Scientist: The target is a PilZ domain-containing protein from Myxococcota, possibly just one domain of it: MTLGAITIAQGGQGEALAFAGEVLHVVIERAYAPGAPLSITLAREAGALSLSGKTIGSKRREDGRFDVRVRLVSLRREDRATLEALAAVRG

The starting binder is a nanobody, numbered sequentially along its chain: QVQLVESGGGLVQAGGSLRLSCAASGSISDDYEMGWYRQAPGKERELVAAIDDDGLTDYADSVKGRFTISRDNAKNTVYLQMNSLKPEDTAVYYCNFLEFASVGEDLEILEYWGKGTPVTVSS

The predicted pose of the binder on its target:
Amino acid sequence: MTLGAITIAQGGQGEALAFAGEVLHVVIERAYAPGAPLSITLAREAGALSLSGKTIGSKRREDGRFDVRVRLVSLRREDRATLEALAAVRG
Amino acid sequence: QVQLVESGGGLVQAGGSLRLSCAASGSISDDYEMGWYRQAPGKERELVAAIDDDGLTDYADSVKGRFTISRDNAKNTVYLQMNSLKPEDTAVYYCNFLEFASVGEDLEILEYWGKGTPVTVSS
């Protein structure tokens, strides 16, 4: 269903839902201003991923949480491959 | 389904300008991001500039102040104005379209890429 649970160093937690084109789509309890830097920890059984990025934008969901899109920056090849593999299994 | 057609690349001397175009066609949602990535030989693909459906822009640090992305909503086309070009801007430039879609309770990012348009900046 999801790529995994996430924690945002700048505040909030939730789930990563999709990854493509260097963009991670997450659902969290709060919105972030466009361009805001985010540090994201994605939990996995094989070990957490530490990801950095910038918010593209936030949109409120009907359940009160926010769809937040994050463009990942300085993404290492191995972390990209891990995210692509997670996204391929789910989609 | 979205198809992307790039144009505007070519050979230009350092200090010159080029304008890239990317026209999107097909079924286009109102929740998306379009932009340009580039890839030089032996290097990883990198973001150049992006613009979302609300008009918010994002630029790589290496092109800020020199490149401008803009959008013509009536034509579903984005443009990249590249000024003060440098030899290190030499790369294949790819148009990118990300569609943010809800499928039931699942969220998906649908990813589309153009074929790429070469840009060569000679010294």

Where does it sit?

Colleague: On a strand surface where the target's Leu17 to Ala20, Val23 and His25 lie near its Arg69 and Arg71. All structures and outcomes here are a model's predictions, not laboratory measurements.

Scientist: What does E108W do in CDR3?

Colleague: It scores level with the start and is not kept. The binder's Glu108 has no steady contact, while tryptophan reaches the target's Arg90 and Gly91, to no apparent benefit.

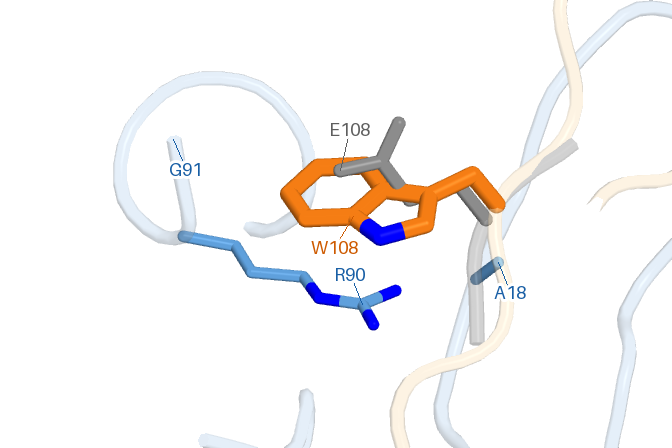
E108W with the target's Ala18, Arg90 and Gly91; close-ups show old side chains gray, new ones orange and target residues blue. The close-ups each come from a single predicted structure, whose polar contacts are dashed; the text follows the consensus of the predictions, so the two can differ.

Scientist: And D58E in CDR2?

Colleague: That variant is predicted to bind worse. The binder's Asp58 forms salt bridges with the target's Lys54 and Arg71, but with glutamate the model finds no reliable pose. The charge is unchanged, so the longer, flexible chain may fit poorly.

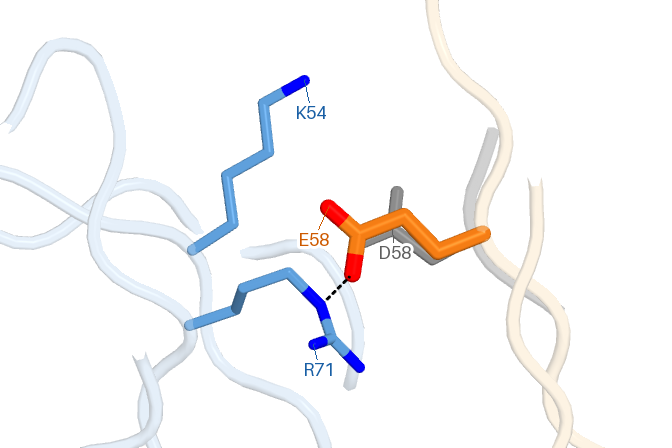
D58E with the target's Lys54 and Arg71.

Scientist: What about the same swap in CDR1, D31E?

Colleague: Predicted binding is about unchanged, so the start remains the running best. Aspartate pairs with the target's Lys59 and Arg69, glutamate only with Lys59.

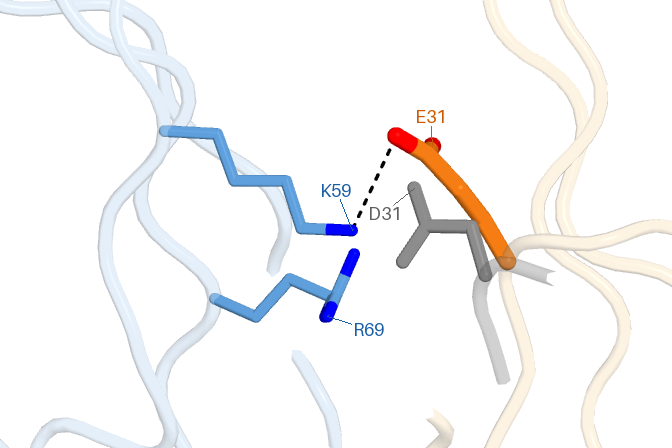
D31E with the target's Lys59 and Arg69.

Scientist: How does A50V fare in CDR2?

Colleague: It scores below the start. Alanine only grazes the target's Arg71, and valine leaves the docking uncertain, perhaps because this spot suits a small methyl group.

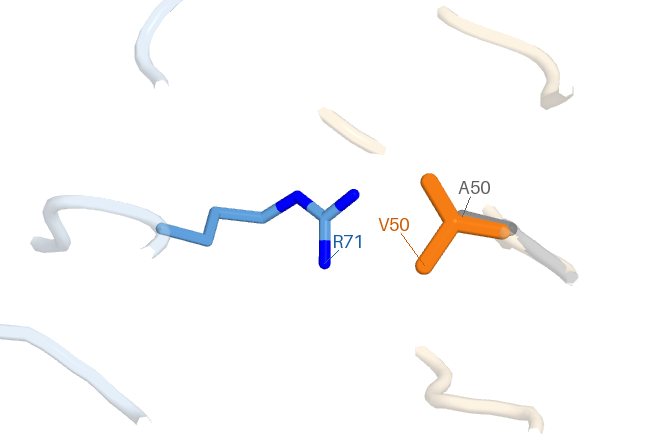
A50V, laid onto the earlier design's pose, with the target's Arg71.

Scientist: And L107R in CDR3?

Colleague: It is expected to be a stronger binder and becomes the running best. Arginine keeps leucine's packing against the target's Leu17 and His25 and adds a salt bridge to its Asp67. That pairing probably outweighs the like charge of the target's nearby Arg61.

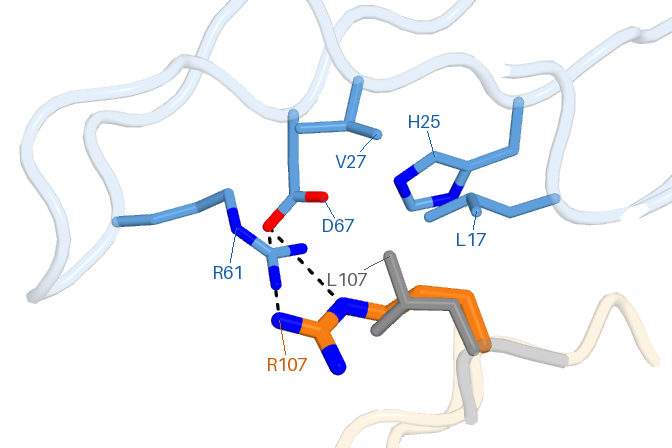
L107R with the target's Leu17, His25, Val27, Arg61 and Asp67.

Scientist: What happens with L56I/Y59I/L98E?

Colleague: The variant is far less likely to bind, by the model, and has no dependable pose. Beforehand, the binder's Leu56 and Tyr59 in CDR2 rest on the target's Pro34 and brush its Lys54, respectively, while Leu98 in CDR3 meets the target's Val23. A charge against valine could be costly, but no mutation is isolated.

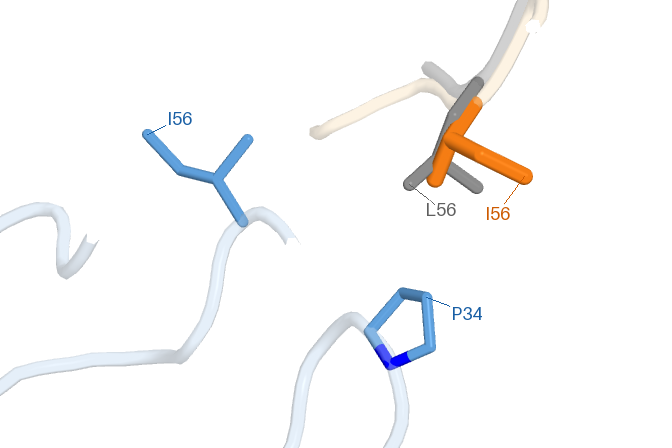
L56I with the target's Pro34 and Ile56.

Scientist: What does E108W do with the binder's Arg107 in place?

Colleague: Here it is predicted to bind better, and it is carried forward. Glutamate just skims the target's Ala18, whereas tryptophan lies against its Arg90. That contact also appears in the earlier variant, so contacts don't explain the difference. Perhaps the neighboring arginine steadies the loop.

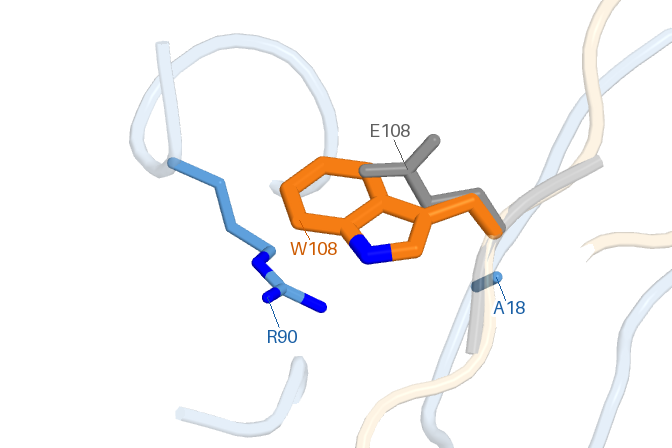
E108W with the target's Ala18 and Arg90.

Scientist: And F100L in CDR3?

Colleague: It scores far below the running best. The binder's Phe100 lies against the target's Arg69, and leucine yields no trustworthy pose. A flat ring can stack on arginine's charged group, which may be what leucine lacks.

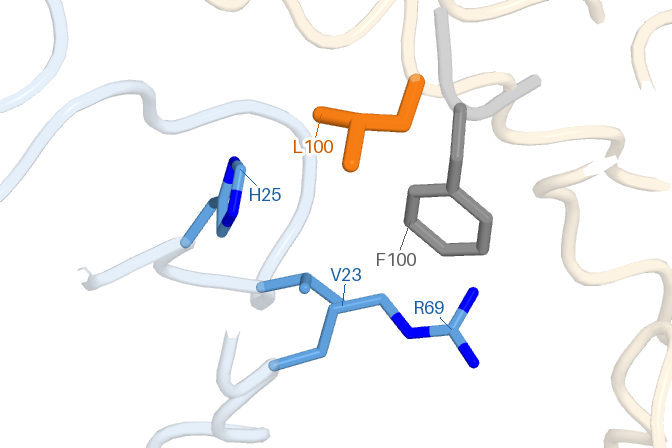
F100L with the target's Val23, His25 and Arg69.

Scientist: How about L98I?

Colleague: The model expects a weaker binder. Isoleucine hardly reaches the target's Val23, which leucine packs against, although the binder's Phe100 now meets that valine. Branching nearer the backbone seems to fit less well.

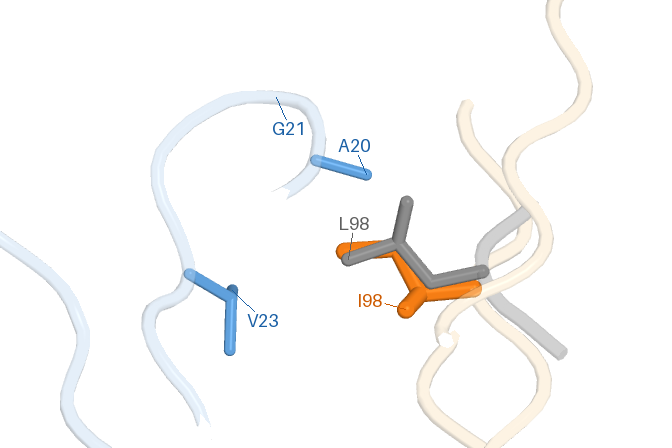
L98I with the target's Ala20, Gly21 and Val23.

Scientist: What comes of D58Y?

Colleague: It is predicted to bind more tightly and becomes the running best. Salt bridges to the target's Lys54 and Arg71 give way to a ring against Arg71, plausibly a cation–pi interaction. Other shifts may contribute: the binder's Leu98 gains the target's Ala20 and Gly21, and the binder's Glu105 gains a backbone hydrogen bond with the target's Arg61. The binder's Leu56 leaves the target's Pro34.

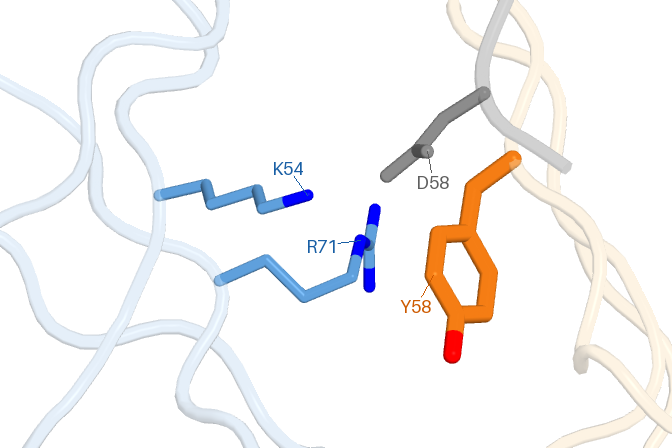
D58Y with the target's Lys54 and Arg71.

Scientist: And A50W/L98M/F100Q?

Colleague: Predicted binding is much worse, with no convincing pose. The mutations put bulk beside the target's Arg71, alter the packing on its Ala20, Gly21 and Val23, and remove the ring from its Arg69. Any of these could be responsible.

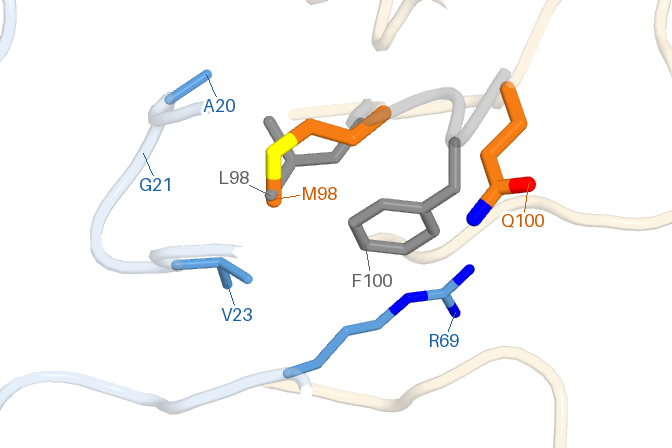
L98M/F100Q, laid onto the earlier design's pose, with the target's Ala20, Gly21, Val23 and Arg69.

Scientist: What about Y58I?

Colleague: It is expected to be a far weaker binder. Isoleucine still touches the target's Arg71 and adds its Ile56, while the binder's Leu98 loses the target's Gly21. Nonpolar contact alone seems insufficient, since isoleucine offers arginine neither tyrosine's ring nor aspartate's charge.

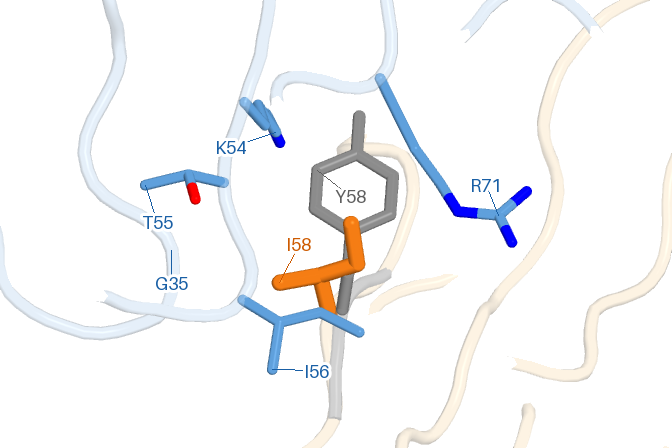
Y58I, with the old binder laid onto the new pose, and the target's Gly35, Lys54, Thr55, Ile56 and Arg71.

Scientist: How does E105G fare in CDR3?

Colleague: The variant is predicted to bind more weakly. Glycine keeps the backbone hydrogen bond with the target's Arg61 but loses the salt bridge to it. Escaping the target's acidic Glu62 and Asp63 apparently doesn't compensate, and glycine may also loosen the loop.

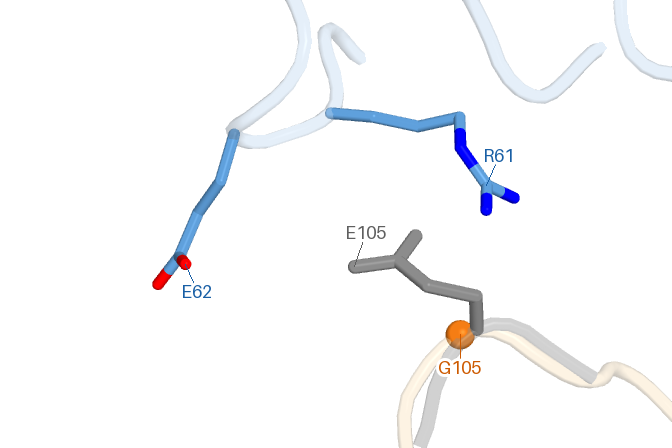
E105G with the target's Arg61 and Glu62.

Scientist: And Y58W/A101V/E111Q?

Colleague: This scores above the running best, and all three are kept. Tryptophan stays on the target's Arg71, and the binder's position 101 in CDR3 has no steady contact either way. Further along that loop, glutamine preserves glutamate's packing on the target's Ala20 and hydrogen bond to its Gly21 backbone. The binder's Leu98 loses that glycine. A broader ring or the removed charge might help, but the contacts don't single out a cause.

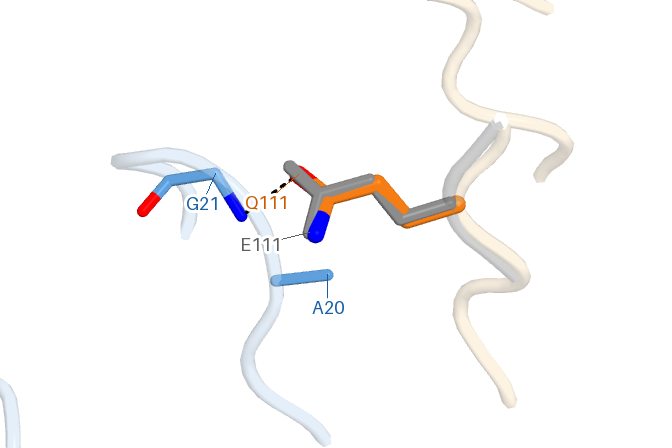
E111Q with the target's Ala20 and Gly21.

Scientist: What does D31E do in this background?

Colleague: Now the variant is less likely to bind, by the model. Aspartate pairs only with the target's Arg69 here, while glutamate pairs with its Lys59 too. The contacts don't explain the drop, and an extra salt bridge evidently guarantees nothing.

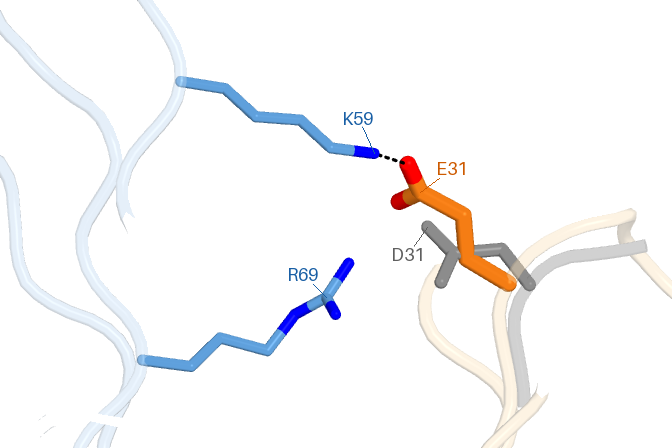
D31E with the target's Lys59 and Arg69.

Scientist: And A50S/R107K/I109V?

Colleague: It is predicted to bind far worse, and the model cannot place it confidently. Serine puts a hydroxyl near the target's Arg71. Lysine replaces an arginine that packs against the target's Leu17, His25 and Asp67, pairs with that aspartate and makes a backbone hydrogen bond with its Arg90. Valine shortens a CDR3 side chain covering the target's Ala18, Phe19, Ala20 and Val23. Their effects can't be separated.

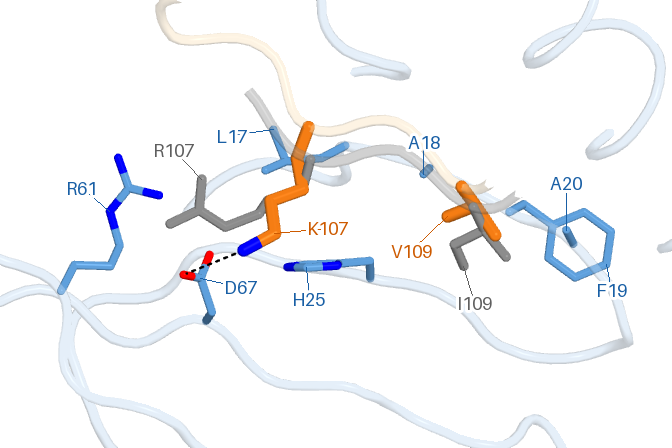
R107K/I109V with the target's Leu17, Ala18, Phe19, Ala20, His25, Arg61 and Asp67.

Scientist: Which design is best overall?

Colleague: The one carrying D58W/A101V/L107R/E108W/E111Q, which scores far above the start and has a confidently modelled interface: QVQLVESGGGLVQAGGSLRLSCAASGSISDDYEMGWYRQAPGKERELVAAIDDDGLTWYADSVKGRFTISRDNAKNTVYLQMNSLKPEDTAVYYCNFLEFVSVGEDRWILQYWGKGTPVTVSS

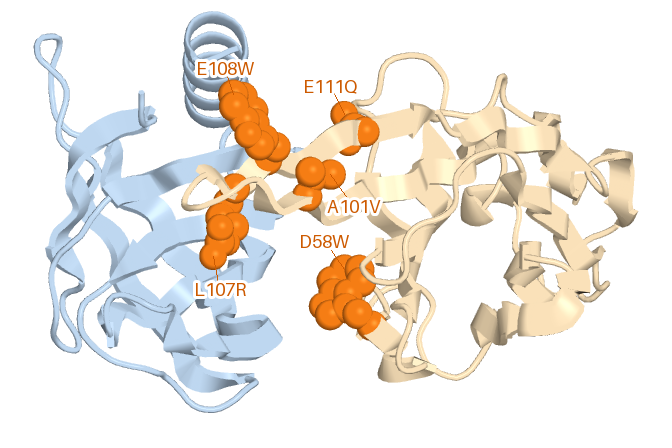
The final complex, target pale blue and binder pale orange, with side chains that differ from the start as orange spheres.

Scientist: So what does this target want from a binder?

Colleague: The predictions favor aromatic rings against its arginines: the binder's Trp58 on Arg71, Phe100 on Arg69 and, alongside the binder's Arg107, Trp108 on Arg90. The target's nonpolar patch around Ala20 and Val23 suits the binder's Leu98 and Ile109, though position 109 is never varied alone.

They also favor well-placed charges: the binder's Arg107 pairs with the target's Asp67, and its Asp31 and Glu105 with the target's Arg69 and Arg61. The binder's Glu33, framework Glu44 and Asp106 make untested salt bridges to the target's Arg71, Arg77 and Arg90, respectively.

In the binder, the predictions argue against aliphatic replacements for the rings at 58 and 100, glutamate at 31 or 58, isoleucine at 98, glycine at 105 and enlarging Ala50.